# Designing a minibinder against SecB

A tyrosine stands out on one helix of the target, beside an exposed strand edge and a loop containing prolines and a phenylalanine. The target is the protein-export protein SecB from Morganellaceae, and the binder is a 90-residue miniprotein. All structures and outcomes here come from computer prediction, and none has been measured in the lab.

Target sequence: MEFTITKANVSEIKLEENTSNAKSNITITSFYFVDQKDKKNIKATMETVLLITGTLELSFKYNFFLKFKKEISNSKLNDFMAEINFHRLAYPYIRTYIVNLLNMSGLDMLNTKDLPLTPKF

Starting binder: QLLRFTVTEIDLDSGEVVSVKMTLTKDGDTIYLILEDGERVELTKIAENEYELDGIRFIIHFDDNGNIIEVTAYDEDDNRLFRARFPDEQ

Here is the predicted structure of the unmutated complex.
Amino acid sequence: MEFTITKANVSEIKLEENTSNAKSNITITSFYFVDQKDKKNIKATMETVLLITGTLELSFKYNFFLKFKKEISNSKLNDFMAEINFHRLAYPYIRTYIVNLLNMSGLDMLNTKDLPLTPKF
Amino acid sequence: QLLRFTVTEIDLDSGEVVSVKMTLTKDGDTIYLILEDGERVELTKIAENEYELDGIRFIIHFDDNGNIIEVTAYDEDDNRLFRARFPDEQ
Repeated sequence: MEFTITKANVSEIKLEENTSNAKSNITITSFYFVDQKDKKNIKATMETVLLITGTLELSFKYNFFLKFKKEISNSKLNDFMAEINFHRLAYPYIRTYIVNLLNMSGLDMLNTKDLPLTPKF
Repeated sequence: QLLRFTVTEIDLDSGEVVSVKMTLTKDGDTIYLILEDGERVELTKIAENEYELDGIRFIIHFDDNGNIIEVTAYDEDDNRLFRARFPDEQ
């Protein structure tokens, strides 16, 4: 199924100290919504949490506004977005935002390993 | 209310990726997690806005109509496992 990203933005950014012993990770949680006024339009909200062990936690929402060529029923939306593997498609945007934010915040030295470029979704 | 979402975890040391589909449903005042086999398991309410299942603690916020608008899950060591915030639709 073909689509375009018509706009994207980041919201609800929070950076805080974290003393957790959990392994460093990125978690991405997705929610998808059909625009009832035009059911070819989908909002994808990708809530992201970066945890760096014993150091920090960064959270934000990456919002994607998608235009599809065909209408998508709300009942099939989650399965459809999984079929196109939207987490894999969104990841490069999310990774780029994290890297830029940490660099601009003077935290590039905390990026002890490069975030994976091509994780196996 | 029925909330379906997917959580992906990327381990930064190994590069391993795990994705899990989750379904939460609210039936009256009771909140259930629906397992992959279709079984509903009730979350135990332990405080205002706080629920528990199998050592996982859920902080759940509601709008004025009683709809779930945010779920945050923590493990036993208070590590945040995920956060799911549902956008307000205007």

In the starting model, the binder's first strand runs along the exposed edge, with backbone hydrogen bonds from T6, T8, I10 and L12 to the target's S30, I28, I26 and S24. Binder I10 rests against that tyrosine, the target's Y91. The binder's ninth strand and its flanking loops lie over the target's sheet, near F31, E47 and E57.

Replacements always refer to the binder, and each trial is built on and compared with the best design so far.

## L12I, N79H and L81F

Together, L12I, N79H and L81F are expected to make little difference. I12 still touches the target's S24, N25, I26 and L115, but loses leucine's contact with P116 and the backbone bond to S24. H79 gives up a hydrogen bond to target S20, while F81 gains a backbone bond to target T27. Gains and losses may cancel, and the starting design stays.

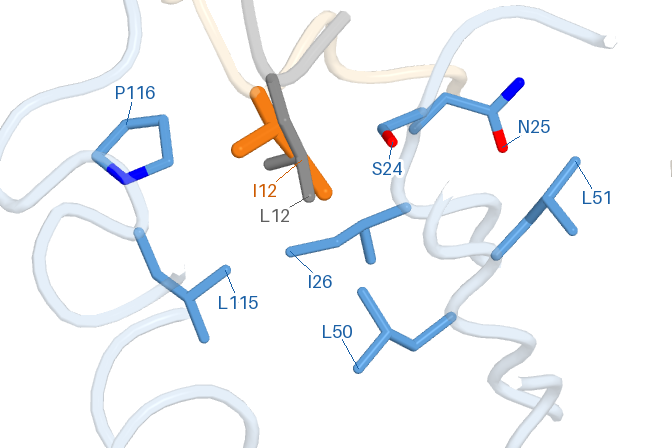
L12I near target S24, N25, I26 and L115, with the old side chain in gray, the new one in orange and target residues in blue. Each close-up shows one of several predicted models, with close polar atoms joined by dashes; some don't hold up in repeat predictions, and the text doesn't count them.

## E9Y

E9Y outperforms the starting design in silico. The glutamate on the first strand hydrogen-bonded to the target's N25 and touched both N25 and T27. Tyrosine drops the hydrogen bond but lies against the same residues, and neighboring binder I10 now touches target I26. A broad ring probably covers this stretch of sheet better than a charged carboxylate. E9Y is carried forward.

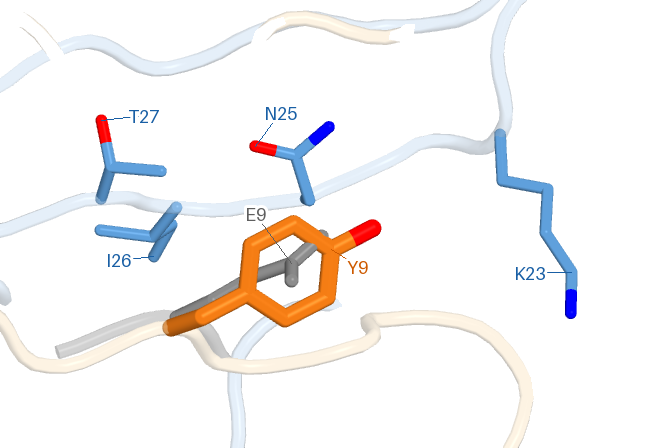
E9Y beside target N25, I26 and T27.

## F5D, V7F and L12H

The combination of F5D, V7F and L12H is expected to hurt badly. No reliable binding arrangement is predicted, so the new contacts are unknown. Previously, F5 lay against the target's T29, V7 only grazed the site, and L12 nestled against target I26 and L115. Adding charge, bulk and polarity along the pairing strand may disrupt it, but no single replacement can be blamed. All are dropped.

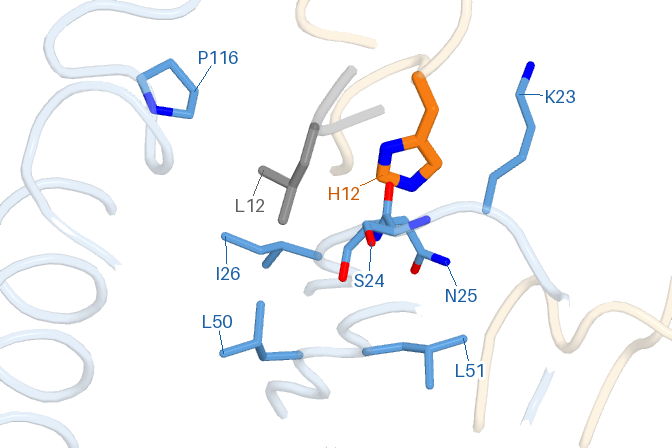
L12H, with the variant laid onto the earlier design's pose, near target S24, N25 and I26.

## R4K

R4K leaves the predicted result essentially unchanged. Near the beginning of the first strand, lysine leans on the target's N78 just as arginine did. Either long, positive side chain seems adequate, and R4 stays.

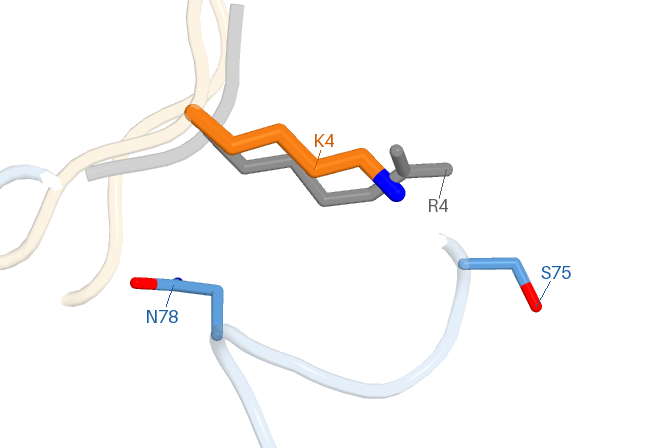
R4K near target S75 and N78.

## T8N, V17G and K21Q

With T8N, V17G and K21Q, the design underperforms by a wide margin in silico. N8 preserves threonine's contacts, including the hydrogen bond to target H87. On the second strand, G17 makes a backbone bond to target K120 but has no side chain to replace valine's packing against P119, K120 and F121. Q21 loses the salt bridge to target D79. These losses are plausible causes, although the trial cannot separate them, and the set is discarded.

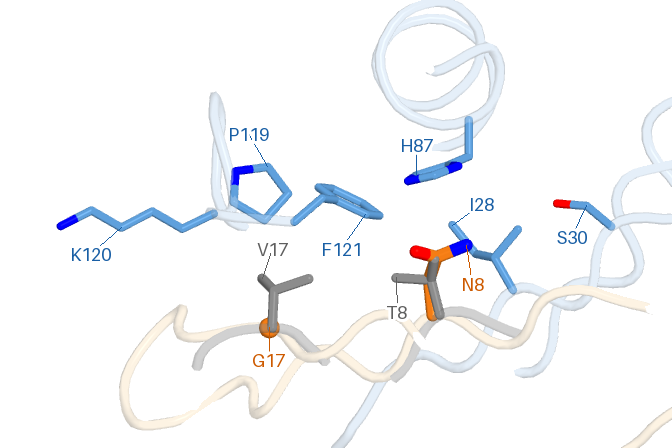
T8N and V17G near target I28, H87, P119, K120 and F121.

## L12R

L12R is expected to hurt. In the loop after the first strand, arginine keeps the backbone bond to the target's S24 and gains a salt bridge with D114, but loses leucine's packing on N25, I26 and L115. An exposed ion pair apparently does not make up for leaving this largely nonpolar patch. L12 stays.

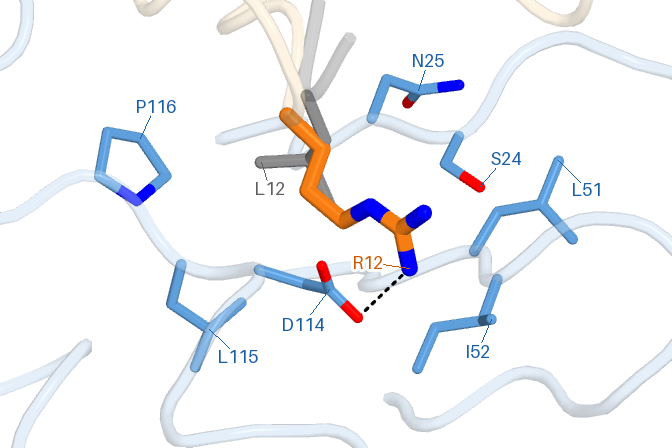
L12R near target S24, N25, D114 and L115.

## R80K, F86M and P87A

The variant carrying R80K, F86M and P87A underperforms in silico. These residues sit in the loops flanking the ninth strand. K80 keeps the salt bridge with the target's E57 but no longer touches V49. M86 and A87 contact target F33, whereas F86 and P87 lay against F31. Losing those rings on F31 may matter, though the individual effects are unresolved. None is kept.

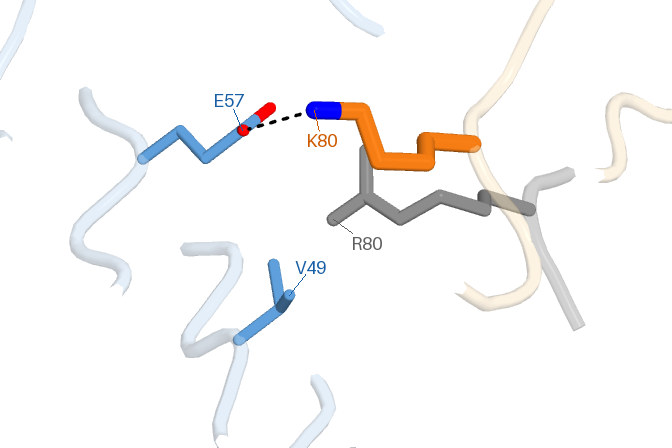
R80K near target V49 and E57.

## R83S

In silico, R83S underperforms the best design so far. Serine preserves the ninth strand's backbone bond to the target's T29, but loses arginine's salt bridge with E47. The short, neutral side chain probably leaves that acidic residue less well matched, so R83 stays.

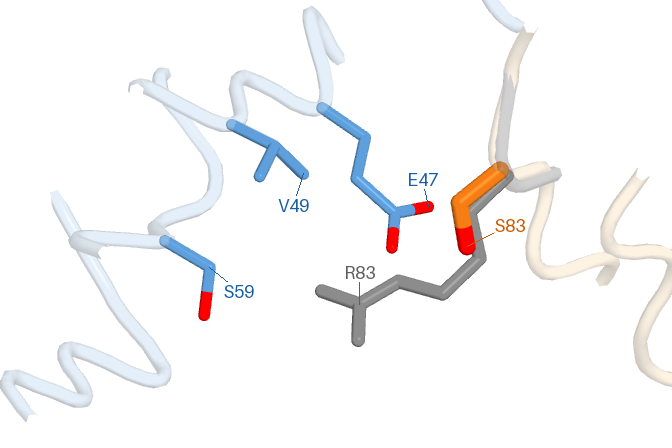
R83S near target E47, V49 and S59.

## I10T

I10T is expected to hurt predicted binding. Threonine maintains the backbone pairing and contact with the target's I26, but no longer reaches Y91. It is smaller and more polar than isoleucine, which likely makes it a poor filler for the hydrophobic pocket between strand and helix. It is not kept.

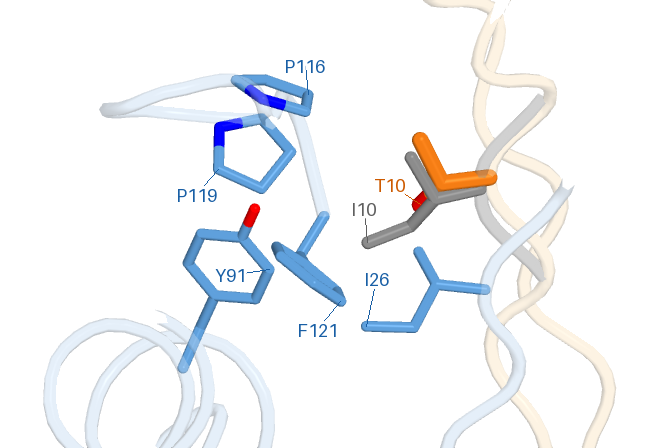
I10T near target I26, Y91, P116 and P119.

## I10L

I10L performs about as well as the best design so far in silico. Leucine retains the target's I26 and Y91 and also touches P116 and P119, while binder T6 loses a backbone bond to target S30. The pocket seems to accept another hydrophobic shape, but the added proline contacts bring no clear gain. I10 stays.

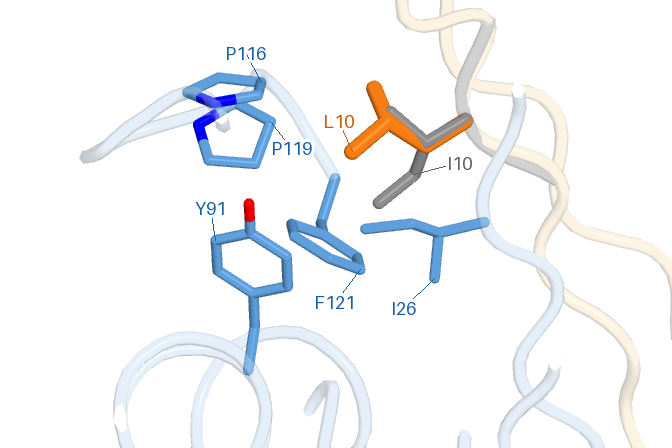
I10L near target I26, Y91, P116 and P119.

## K21R

No clear change is expected from K21R. Like lysine, arginine reaches from the second strand to form a salt bridge with the target's D79 and lie against A82. Either positive residue appears to serve, and K21 is retained.

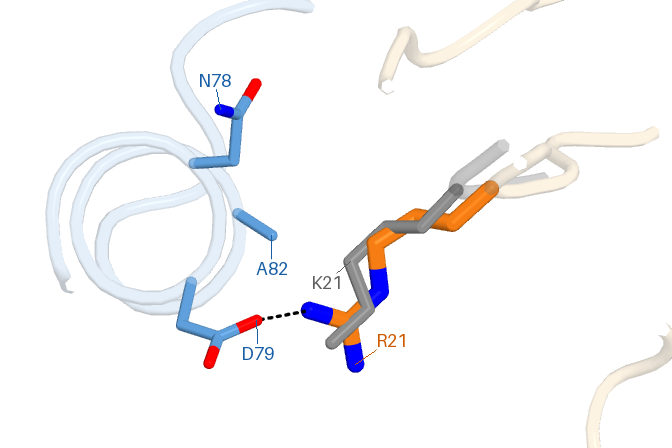
K21R near target N78, D79 and A82.

## S19T

S19T is expected to help. Both serine and threonine only brush the target's F121, so the contacts do not explain the gain. Threonine generally favors strands and might steady the binder's second strand, but that is conjecture. S19T joins E9Y in the best design so far.

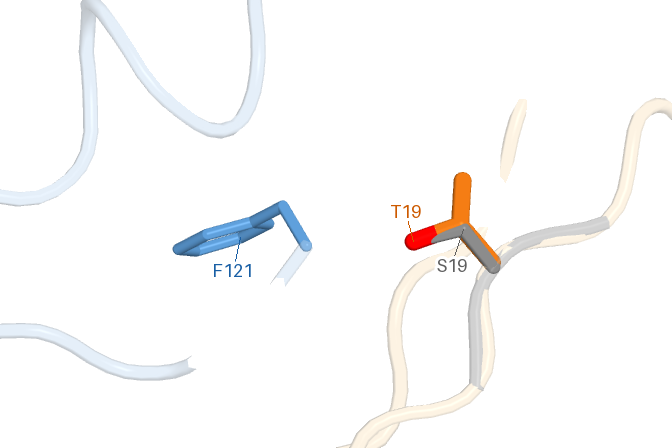
S19T beside target F121.

## R83Q

R83Q underperforms in silico. Glutamine keeps the backbone bond to the target's T29, but loses arginine's salt bridge with E47 and hydrogen bond to S59. As with serine, the likely cost is losing the side-chain link to E47. R83 remains in place.

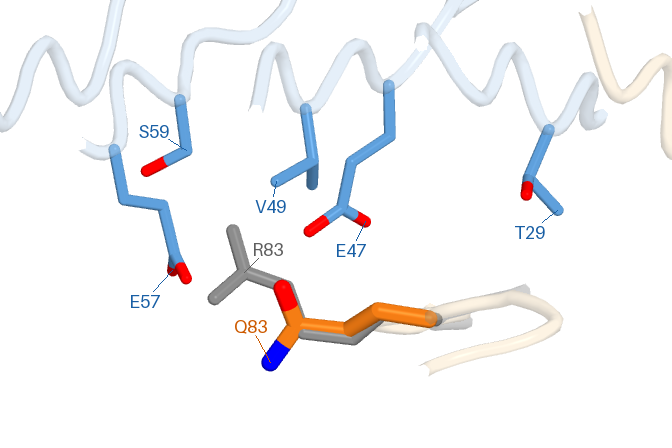
R83Q near target T29, E47 and S59.

## I10F, R83Q and R85S

Combining I10F, R83Q and R85S gives a design that outperforms the best design so far in silico. F10 keeps the target's I26 and Y91 and extends to P116 and P119. On the ninth strand, the arginines' salt bridges to target E47 and E12 disappear, and Q83 and S85 both hydrogen-bond to E47.

R83Q was unfavorable alone, when it made no such bond, so its effect may depend on its neighbors. The phenyl ring may also fill the pocket better, although leucine reached the same prolines without a gain. No replacement can take sole credit, and all three are carried forward.

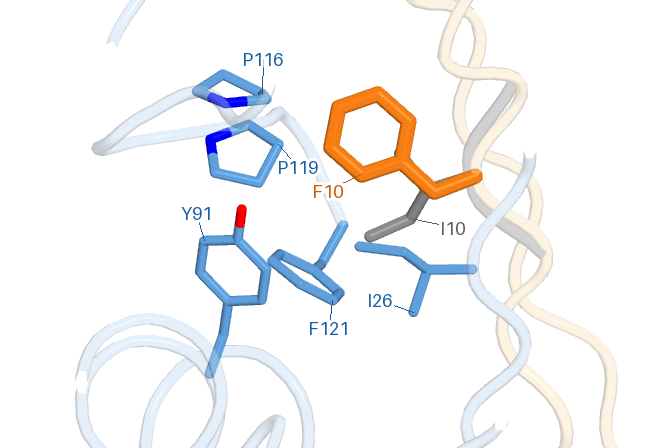
I10F near target I26, Y91, P116 and P119.

## S85Q

S85Q is expected to hurt substantially. Glutamine keeps the backbone bond to the target's E47, but serine's side-chain hydrogen bond gives way to simple packing, and binder Q83 loses its bond to E47 too. Size alone is an unlikely explanation, since arginine fitted here earlier. More probably, both arginine and serine give E47 a polar partner, which this glutamine does not. S85 stays.

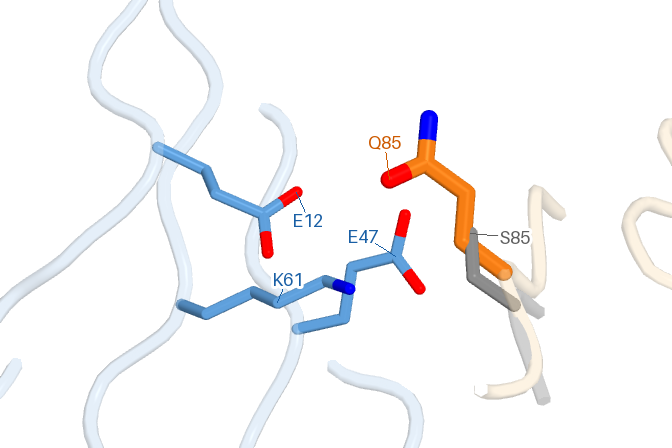
S85Q near target E12, E47 and K61.

## T25E

T25E is expected to be neutral. This second-strand position has no lasting contact with the target as either threonine or glutamate, which may be why the added charge matters little. It is not adopted.

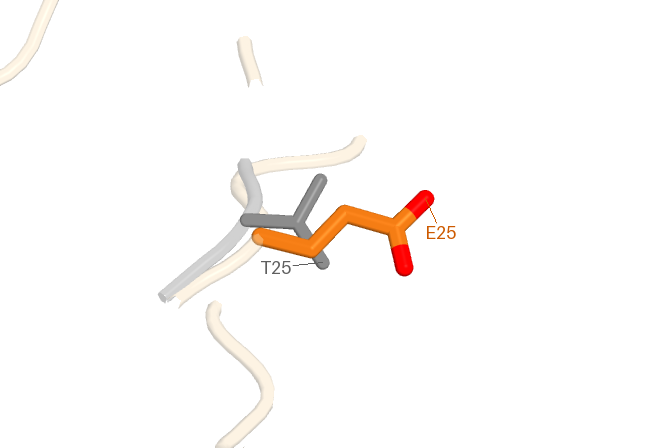
T25E, with no target residue close enough to be drawn.

## R4H, T8S and F86W

A large drop in silico follows R4H, T8S and F86W. Yet H4 still touches the target's N78, S8 keeps its bonds to I28 and H87, and W86 still lies on F31. Elsewhere, binder L3, F5 and Y9 lose contacts with target F31, N78 and T27, respectively. The first strand may be seated less well, but the local contacts do not identify a cause. The set is dropped.

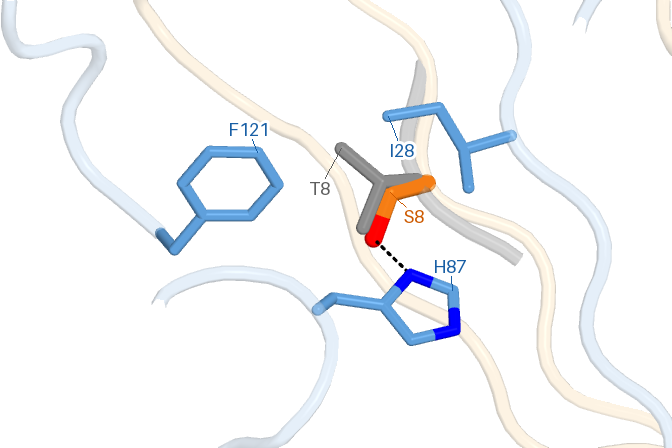
T8S near target I28, H87 and F121.

## I46T

With I46T, the prediction stays about level. The position lies on the binder's fifth strand, and neither residue makes a consistent contact with the target. I46 is retained.

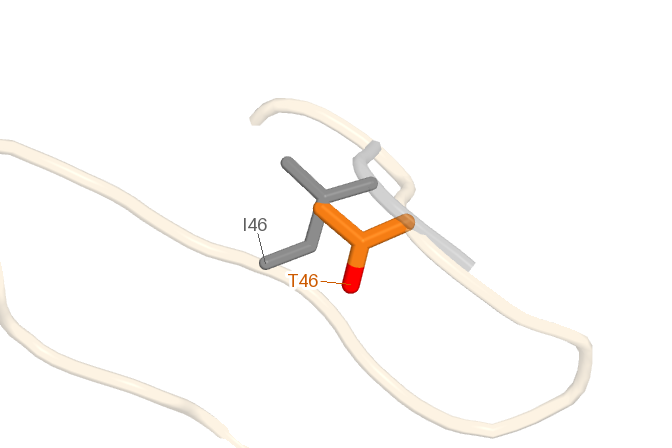
I46T, with no target residue near enough to be shown.

## F10K

F10K underperforms in silico. Lysine stays paired with the target's I26 and finds a hydrogen bond to T118, but loses the ring's contacts with Y91, P116 and P119. As with threonine, a polar side chain that misses Y91 seems ill suited to this pocket. F10 stays.

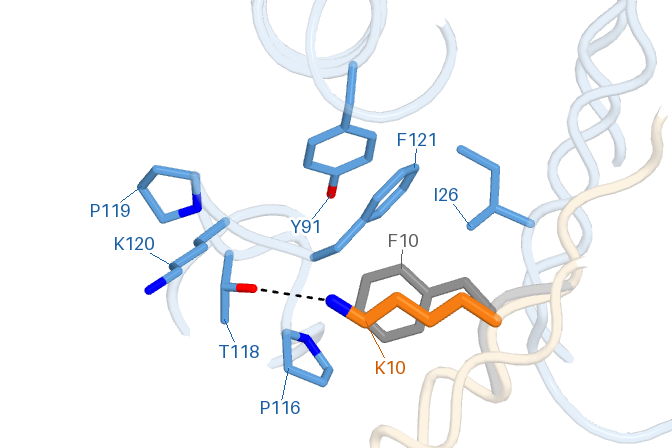
F10K near target I26, Y91, P116, T118 and P119.

## The resulting design

The best design overall carries E9Y, I10F, S19T, R83Q and R85S. It far outperforms the starting design in silico, and its interface is predicted with confidence.

Final binder: QLLRFTVTYFDLDSGEVVTVKMTLTKDGDTIYLILEDGERVELTKIAENEYELDGIRFIIHFDDNGNIIEVTAYDEDDNRLFQASFPDEQ

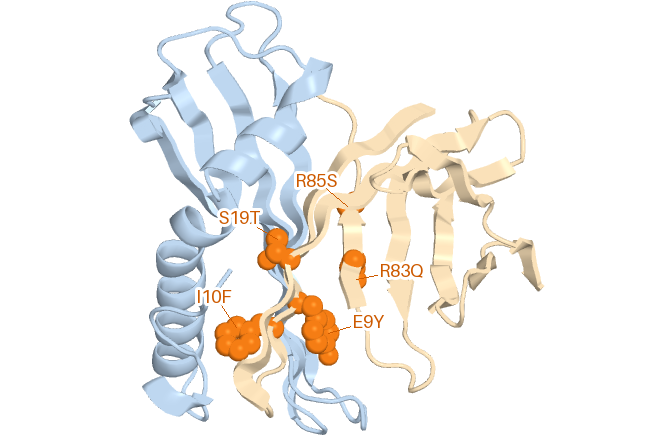
The whole final complex, with the target in pale blue, the binder in pale orange and side chains that differ from the start as orange spheres.

## What SecB wants from a binder

The predictions favor a strand paired with the target's edge from S24 to S30, through binder positions 6, 8, 10 and 12. Position 10 suits a sizeable hydrophobic side chain that reaches target Y91: isoleucine and leucine are comparable, and phenylalanine belongs to the best combination. Position 12 suits an aliphatic residue against target I26 and L115, and position 9 favors tyrosine over glutamate. Threonine is preferred to serine at position 19, for reasons the contacts leave open.

Around this core, the models favor polar partners for target E47 at binder positions 83 and 85, either arginines or the glutamine and serine pair that accompanies F10. The best design also keeps positive residues at positions 21 and 80, facing target D79 and E57, and phenylalanine at position 86 against target F31, though their importance is not isolated.

The predictions argue against polar or charged side chains at position 10, trading position 12's packing for a salt bridge, and any replacement that costs positions 83 or 85 a side-chain bond to target E47.